Antibody recognition of a plasmid maintenance system killer protein

The target is a plasmid maintenance system killer protein from the Terrabacteria group.

Target sequence: MAFERQAYKRLDILEAAPNKEALMQLPSNRFEALSGDRKGQYSIRINNKWRICFNWPDDSPTPFNIEIVDYH

Starting antibody Fv, with VH and VL each numbered sequentially: VH: QVHLVQSGAEVKEPGSSVTVSCKASGGSLRDYMFSWVRQAPGQGLEWMGGIIPLIGYRTSAQRFQGRVTFTADESTTTVYMDLSSLRSDDTAVYYCARGRIAPESPKRFRLVNLFDSWGQGTLVTVSS VL: EIVMTQSPATLSLSSGERATLSCRASRSVRNMLAWYQQKPGQAPRLLIYDGSKRATGFSARFAGSGSGTEFTLTISSLQSEDSAIYYCQQHISLFRQTFGQGTKVEIK

The two are predicted to dock like this:
């Protein structure tokens, strides 16, 4: 599906990132630290509708609890 | 009950390619992630990579990069693994396995990499 | 890569005994550790996930424990049908899956 093409590209970026600081350095990620019921999580942007949410504490070699979320 | 049914055993010559199919009867591919895991005779399990059909995301283990391709066909509810440049140490049983995309709501789904359903396995023998 | 190491390689016990299987991760996988059972000629079957949650269809005789880098699968009273190879698998990483090399459980 053409609209899902953006999601896999953003997952590829997440896969390649050595740490969350690398995600901050790419402006198209629109990296955010989340609050409320997602405090301690982060997100990067797929498009205007969808984001990838995950945990990545400093002591983890990989992001985990990866979710695709519609933020509308 | 969802079953993963794989294509039959194959005997291949070195340097050739193989395609193993995995039909997910009883459902849409959109709700799942699929992985391929192989097991050489008398050996343990080796993860090869996989696909998330909903979004077209593919990944593979480093040792198979450049040789393996994963595809999905929603119209037949089938996923495929293509392995090229076969050699004798590729002789193994190849399993497809299903991981869950666990939707919490229509607007939220988790990518959970647990293999809760497995195909019956496909023996690929590469002649020496 | 997160390397999973299992011990012992083979565990040979009598029916009714307690089996203890170990799995060590090279890096913390938090609680995201699964166990699979594989009988001869069959595909693996998910047994334990999230370190301690039992999959549908397995007896309470199977218990998983541990966190971080050290995990244990315990079978409290071995039955003949428990003879199988058991694999651990980290599921913390979406992008790369790794399995332990397996522990074979035999009933004398």
């Amino acid at each position: 599906m053409a609209f899902e093409r953006q999601a896999y590209k953003r997952l590829d970026i997440l896969e390649a990132a050595p740490n969350k600081e690398a995600l901050m350095q790419l402006p198209s990620n629109r990296f955010e630290a989340l609050s409320g019921d997602r405090k301690g999580q982060y997100s990067i942007r797929i498009n205007n509708k969808w984001r990838i949410c995950f945990n990545w504490p400093d002591d983890s070699p990989t992001p985990f609890n990866i979710e695709i979320v519609d933020y509308h | 009950q969802v079953h993963l049914v794989q294509s039959g055993a194959e005997v291949k010559e070195p340097g050739s390619s193989v395609t193993v199919s995995c039909k997910a009867s009883g459902g849409s591919l959109r709700d799942y992630m699929f992985s391929w895991v192989r097991q050489a005779p008398g050996q343990g399990l080796e993860w090869m990579g996989g696909i998330i059909p909903l979004i077209g995301y593919r990944t593979s283990a480093q040792r198979f990069q450049g040789r393996v391709t994963f595809t999905a066909d929603e119209s037949t509810t089938t996923v495929y693994m293509d392995l090229s440049s076969l050699r004798s140490d590729d002789t193994a049983v190849y399993y497809c396995a299903r991981g869950r995309i666990a939707p919490e709501s229509p607007k939220r789904f988790r990518l959970v990499n647990l293999f809760d359903s497995w195909g019956q396995g496909t023996l690929v023998t590469v002649s020496s | 890569e997160i390397v999973m190491t299992q011990s012992p390689a083979t565990l040979s016990l009598s029916s009714g005994e307690r089996a203890t299987l170990s799995c060590r991760a090279s890096r913390s996988v938090r609680n995201m550790l699964a166990w699979y059972q594989q009988k001869p000629g069959q595909a693996p079957r998910l047994l334990i996930y999230d370190g301690s949650k039992r999959a549908t269809g397995f007896s309470a005789r199977f218990a998983g424990s541990g966190s971080g880098t050290e995990f244990t699968l315990t079978i409290s009273s071995l039955q003949s049908e428990d003879s199988a190879i058991y694999y651990c698998q980290q599921h913390i990483s979406l992008f790369r899956q790794t399995f332990g090399q397996g522990t074979k459980v035999e009933i004398k």

All structures and binding effects described here come from computational prediction, not from experiment.

The first variant combines VH F109I with VL R30G, I92F and F95L, and predicted affinity decreases sharply. VL G30 cannot make the arginine's salt bridge to target D59. VL F95 lies against target L11, L14, E15 and I66, whereas the smaller leucine reaches only E15. VH I109 keeps its backbone hydrogen bond to target I68 but leaves W50, and VL F92 retains target F64 but not T62. Any of these losses could contribute, and the starting design remains the parent sequence.

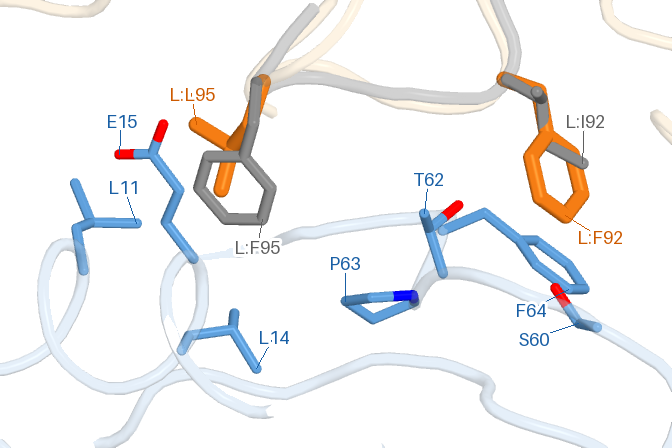
VL F95L and I92F near target L11, L14, E15 and F64, with old side chains in gray, new ones in orange and target residues in blue. Dashes in these pictures mark polar contacts in a single prediction; only those that persist from model to model count as bonds in the text.

Together, VL I92Y and S93F are predicted to weaken binding greatly. The tyrosine trades contact with target T62 for a hydrogen bond to S60, still touching F64, while the phenylalanine covers T62, which the serine only grazes. Elsewhere, VH I55 loses target I68. Adjacent aromatic rings may crowd this target loop, but the contacts do not explain so large a drop.

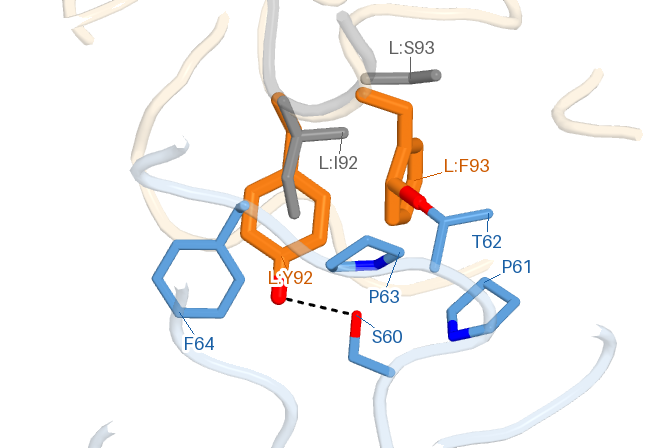
VL I92Y and S93F beside target S60, T62 and F64.

A variant with VH T59R and L111Q ranks lower than the parent sequence. VH R59 replaces a hydrogen bond to target E15 with salt bridges to D12 and E15. VH Q111 keeps the backbone bond to target I66 but gives up the leucine's nonpolar contact with L11 and I68, and VL F95 loses target L11, L14 and E15. The lost hydrophobic packing plausibly outweighs the new charge pairing.

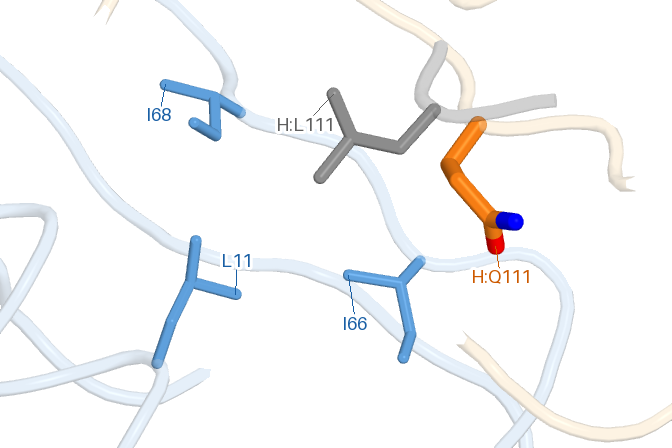
VH L111Q among target L11, I66 and I68.

With VL M32Y and I92F, predicted affinity is essentially unchanged. Both new rings rest against target F64, as the methionine and isoleucine do, although VL F92 no longer reaches T62. The surface around F64 appears to accept these aromatic side chains without rewarding them, and neither mutation is kept.

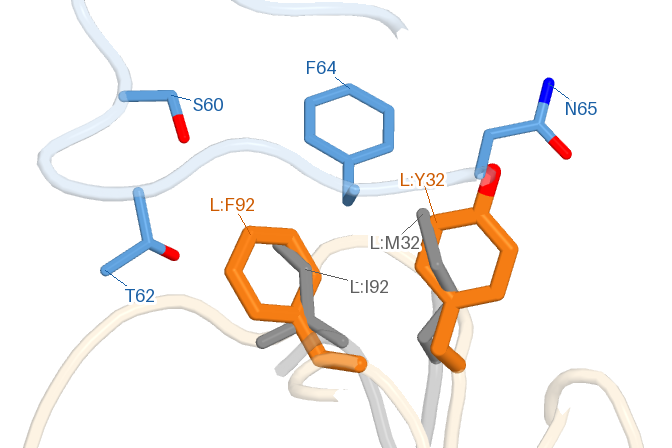
VL I92F and M32Y around target T62 and F64.

VH I55H alone is predicted to weaken binding. The isoleucine fits against target E4, A7 and I68, while the histidine only brushes R5 and Y8. Nearby contacts rearrange, with VH F109 gaining target F3 and VL F95 losing target L11. A flat, polar ring seems a poor substitute for a branched hydrocarbon beside the small target A7.

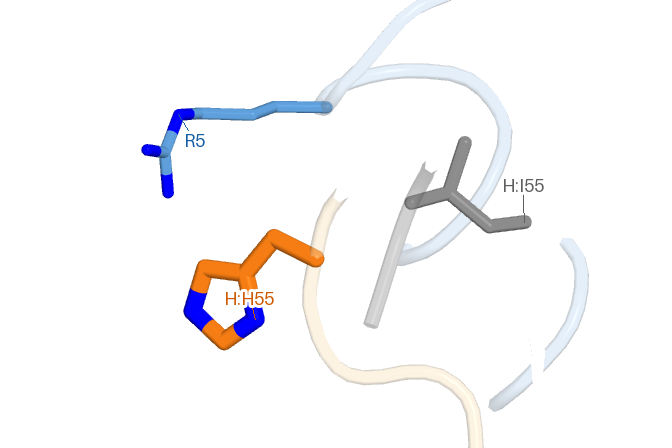
VH I55H near target R5, with the earlier binder laid onto the new pose.

Combining VH I55R and Y57F with VL R27E and S93I makes the design rank far lower. The model cannot place this variant reliably, so its contacts are unknown. In the parent sequence, VH I55 occupies a largely nonpolar site, VH Y57 hydrogen-bonds to target E15, VL R27 touches target P61 and VL S93 skims target T62. Introducing a charge at VH 55 and removing the tyrosine hydroxyl are possible causes, neither tested separately.

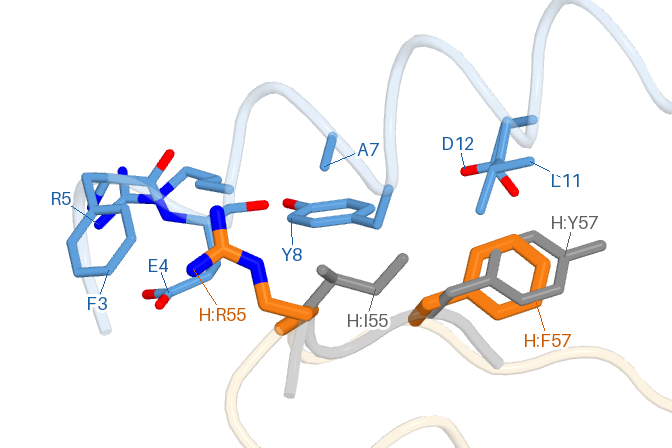
VH I55R and Y57F near target E4, A7, Y8, L11 and D12, with the variant laid onto the earlier pose.

The single mutation VH L111K brings a large decrease in predicted affinity. The leucine lies against target L11 and I68 and makes a backbone hydrogen bond to I66; the lysine meets N65 instead. The antibody shifts, breaking the backbone bond from VH K107 to target D70 and the hydrogen bond from VH T59 to target E15. Burying a charge among hydrophobic residues is costly, which suggests that the leucine helps anchor the whole pose.

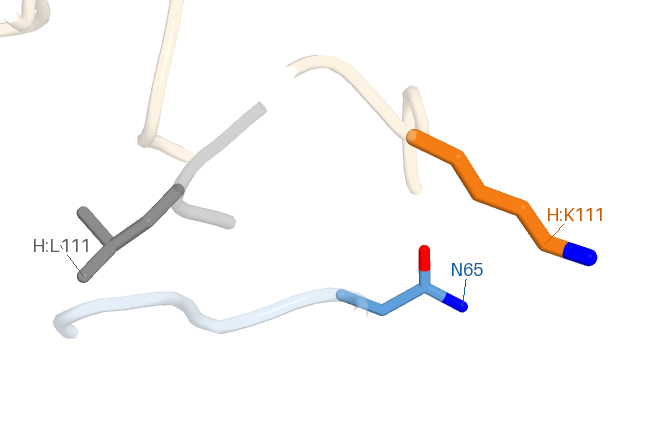
VH L111K near target N65, with the earlier binder laid onto the new pose.

VH Y57K is predicted to strengthen binding. Like the tyrosine, the lysine runs along target Y8, L11 and D12, but it replaces a hydrogen bond to E15 with salt bridges to D12 and E15. Its hydrocarbon stem can preserve packing while its charged tip meets acids on the same face of the target helix. This apparently outweighs losses elsewhere, including the hydrogen bond from VH T59 to target E15. The variant becomes the parent sequence.

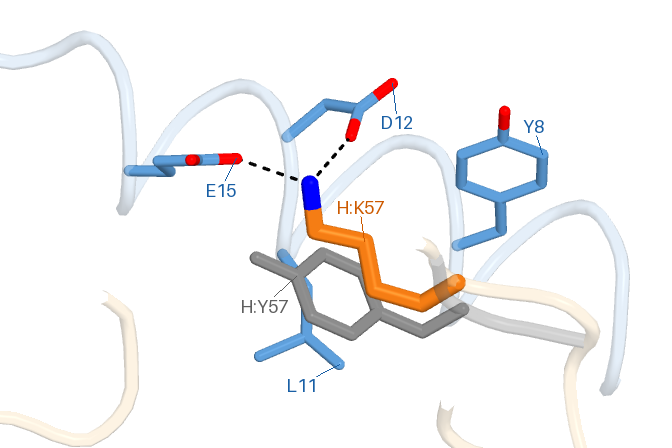
VH Y57K against target Y8, L11, D12 and E15.

After VL S93N, the design ranks about the same. The asparagine contacts target T62 and hydrogen-bonds to it, where the serine hardly reaches. Such a bond may do little more than replace bonds to water, and the parent sequence stays as it is.

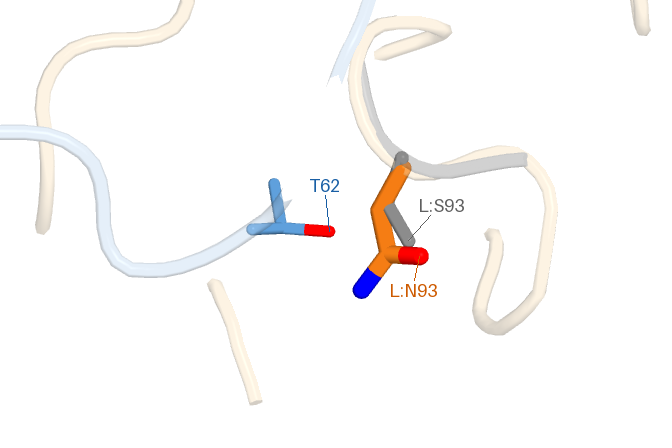
VL S93N beside target T62.

VL S93G likewise leaves predicted affinity about level. The glycine makes only glancing contact with target T62 and P63. Since removing the side chain costs nothing evident, the serine probably contributes little. The mutation is not retained.

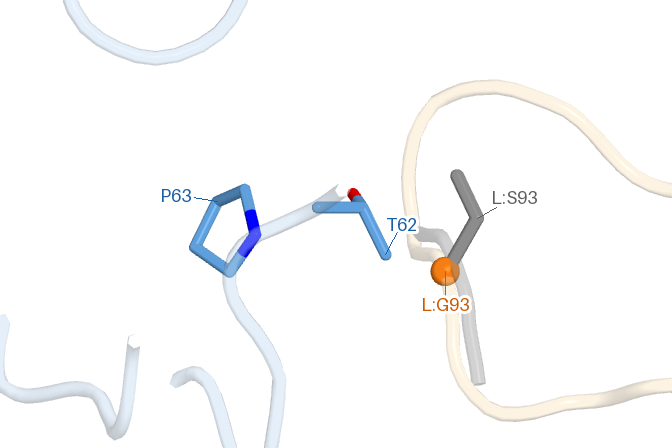
VL S93G beside target T62 and P63.

A variant carrying VH K107P and F109I with VL L94T and F95L is predicted to weaken binding substantially. The backbone bonds from VH 107 and 109 to target D70 and I68 survive, but VH I109 loses target W50. VL T94 scarcely reaches target I66, which the leucine contacts fully, and VL L95 loses target L14 and I66. Thinner hydrophobic cover over this patch is a likely cause, though no mutation can be singled out.

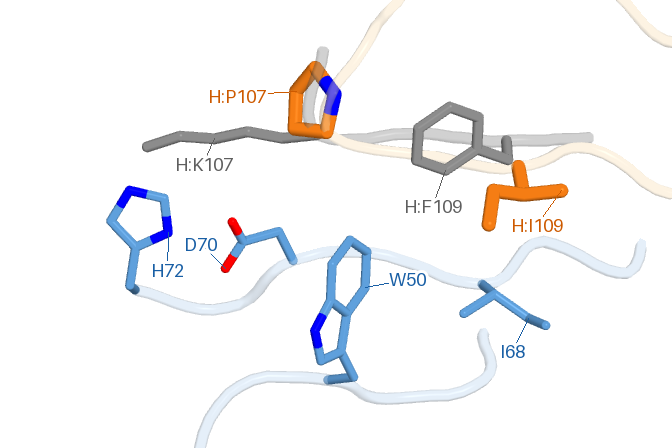
VH K107P and F109I near target W50, I68 and D70.

With VH I55V, P103K and R108I plus VL S93N, predicted affinity increases. VH V55 keeps target A7 and L11 and exchanges E4 for F3. VH I108 gives up the arginine's salt bridge to target E67, but also escapes the like charge of R38, and it lies against E67 and V69. VH 103 makes no lasting contact before or after, and VL N93 again hydrogen-bonds to target T62. Because VL S93N is neutral alone, the gain probably involves the VH mutations, perhaps through better nonpolar fit and less repulsion. All four enter the parent sequence.

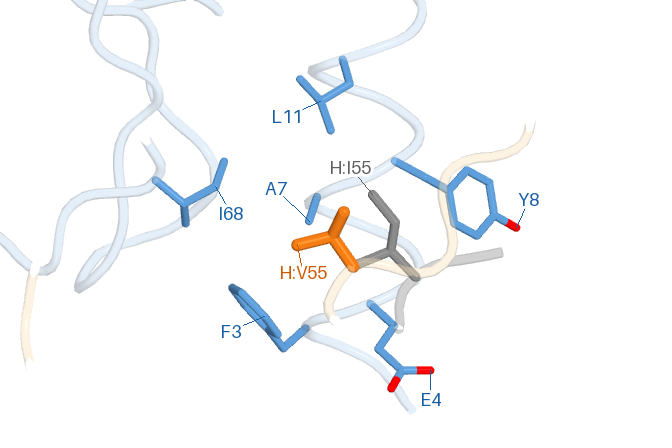
VH I55V among target F3, E4, A7 and L11.

On its own, VH F109I has no appreciable effect on predicted affinity and is not kept. Here the isoleucine maintains both the contact with target W50 and the backbone bond to I68, so an aromatic ring appears unnecessary. This hints that the earlier variants containing it suffer from their other mutations, although the parent sequence has since changed.

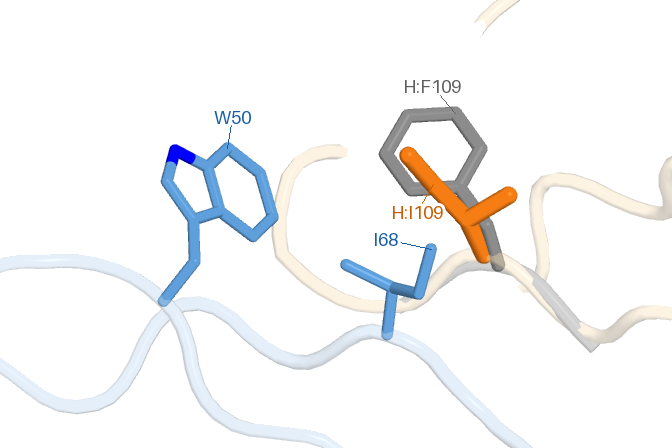
VH F109I beside target W50 and I68.

VH V55A and L111F, joined by VL I92H and F95L, produce a variant that ranks much lower. VH A55 loses target F3, A7 and L11 and only grazes Y8. VL L95 withdraws from target L14 and I66, and VL H92 keeps target F64 but not T62. VH F111 preserves its backbone bond and touches target I66 as well as I68. The smaller side chains at VH 55 and VL 95 probably leave nonpolar surface uncovered.

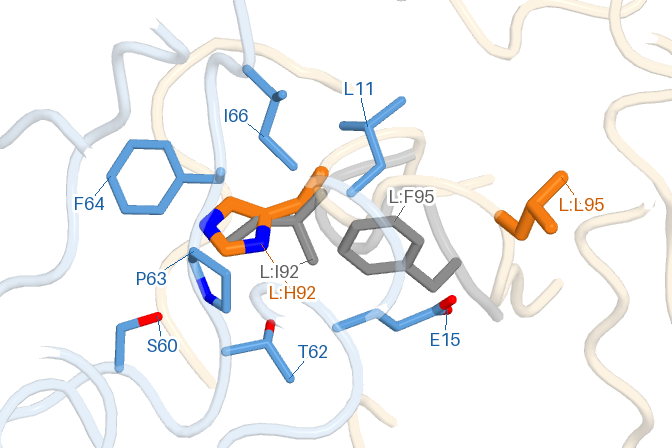
VL I92H and F95L near target L11, E15, T62, F64 and I66.

Predicted affinity decreases steeply with VH L54H and L111M and VL N93D and L94I. VH H54 gains a hydrogen bond to target E4, while VL D93 loses the one to target T62 and moves against F64. VH M111 and VL I94 both contact target I66. However, the pose shifts, and VH V55 leaves target F3, A7 and L11 for Y8. That displacement may matter more than any local gain, but which mutation causes it is unclear.

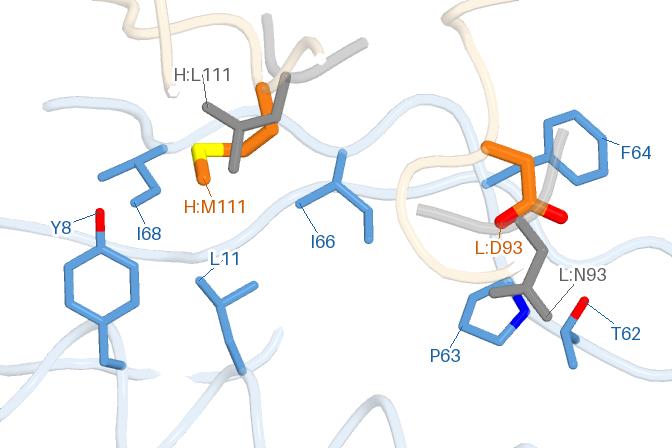
VH L111M and VL N93D near target T62, F64, I66 and I68.

The combination of VH L54N and K57E with VL R30F and L94I is predicted to weaken binding. VH E57 places a negative charge beside target D12 and E15, turning attraction into repulsion. VL F30 still touches target F64 but cannot form the salt bridge to D59. VH N54, like the leucine, makes only faint contact, and VL I94 stays on target I66. The electrostatic losses are the most plausible explanation.

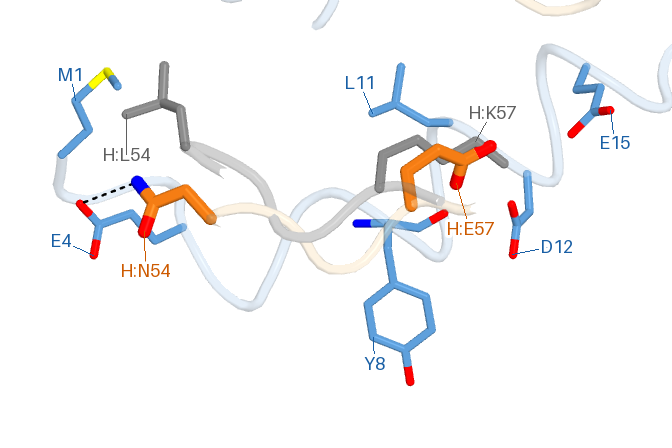
VH K57E and L54N near target E4, L11, D12 and E15.

A variant with VH E104P and F109L ranks higher and becomes the parent sequence. The proline removes a negative charge close to target E67, touches that residue only lightly, and may stiffen the antibody loop. VH L109 keeps the backbone bond to target I68 and moves its side-chain contact from W50 to I68. Relief of repulsion and altered packing could both help, and their shares cannot be separated.

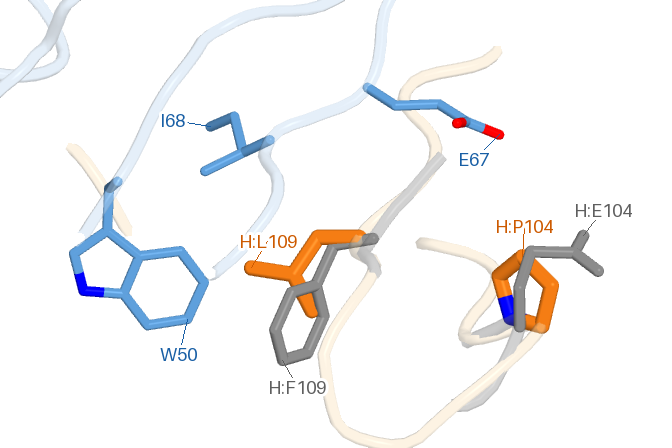
VH F109L and E104P near target W50, E67 and I68.

This design is the best of the series, with a confidently modelled interface and far higher predicted affinity than the start. It carries VH I55V, Y57K, P103K, E104P, R108I and F109L, and VL S93N.

Final sequence: VH: QVHLVQSGAEVKEPGSSVTVSCKASGGSLRDYMFSWVRQAPGQGLEWMGGIIPLVGKRTSAQRFQGRVTFTADESTTTVYMDLSSLRSDDTAVYYCARGRIAKPSPKILRLVNLFDSWGQGTLVTVSS VL: EIVMTQSPATLSLSSGERATLSCRASRSVRNMLAWYQQKPGQAPRLLIYDGSKRATGFSARFAGSGSGTEFTLTISSLQSEDSAIYYCQQHINLFRQTFGQGTKVEIK

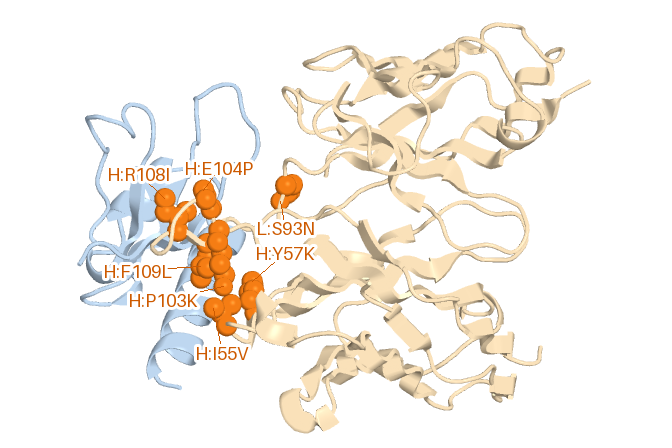
The whole final complex, with the target in pale blue, the binder in pale orange and side chains that differ from the start as orange spheres.

The predictions favor a binder that pairs its backbone with the target's edge, as VH K107, L109 and L111 do with target D70, I68 and I66, and covers the neighboring nonpolar surface. That means leucine at VH 111 against target L11 and I68, valine or isoleucine at VH 55 against target A7, and phenylalanine at VL 95 over target L14, E15 and I66, supported by VL L94. Every variant with VL F95L ranks far lower, although that mutation never appears alone. VH 109 accepts several hydrophobic side chains, and VL 93 tolerates small or polar ones. Target F64 is covered by VL R30, M32 and I92, with no predicted gain from aromatic replacements.

Around this core, the predictions favor positive charges facing the target's acids: VH K57 at D12 and E15, VH R110 at E67 and VL R30 at D59. Uncharged residues at VH 104 and 108, near target E67 and R38, accompany predicted gains. The features to avoid are charged or polar side chains at VH 55 and 111, an acid at VH 57, bulky rings at both VL 92 and 93, and side chains too small to cover the hydrophobic core. Added hydrogen bonds at the margins show no sign of repaying a loss of that packing.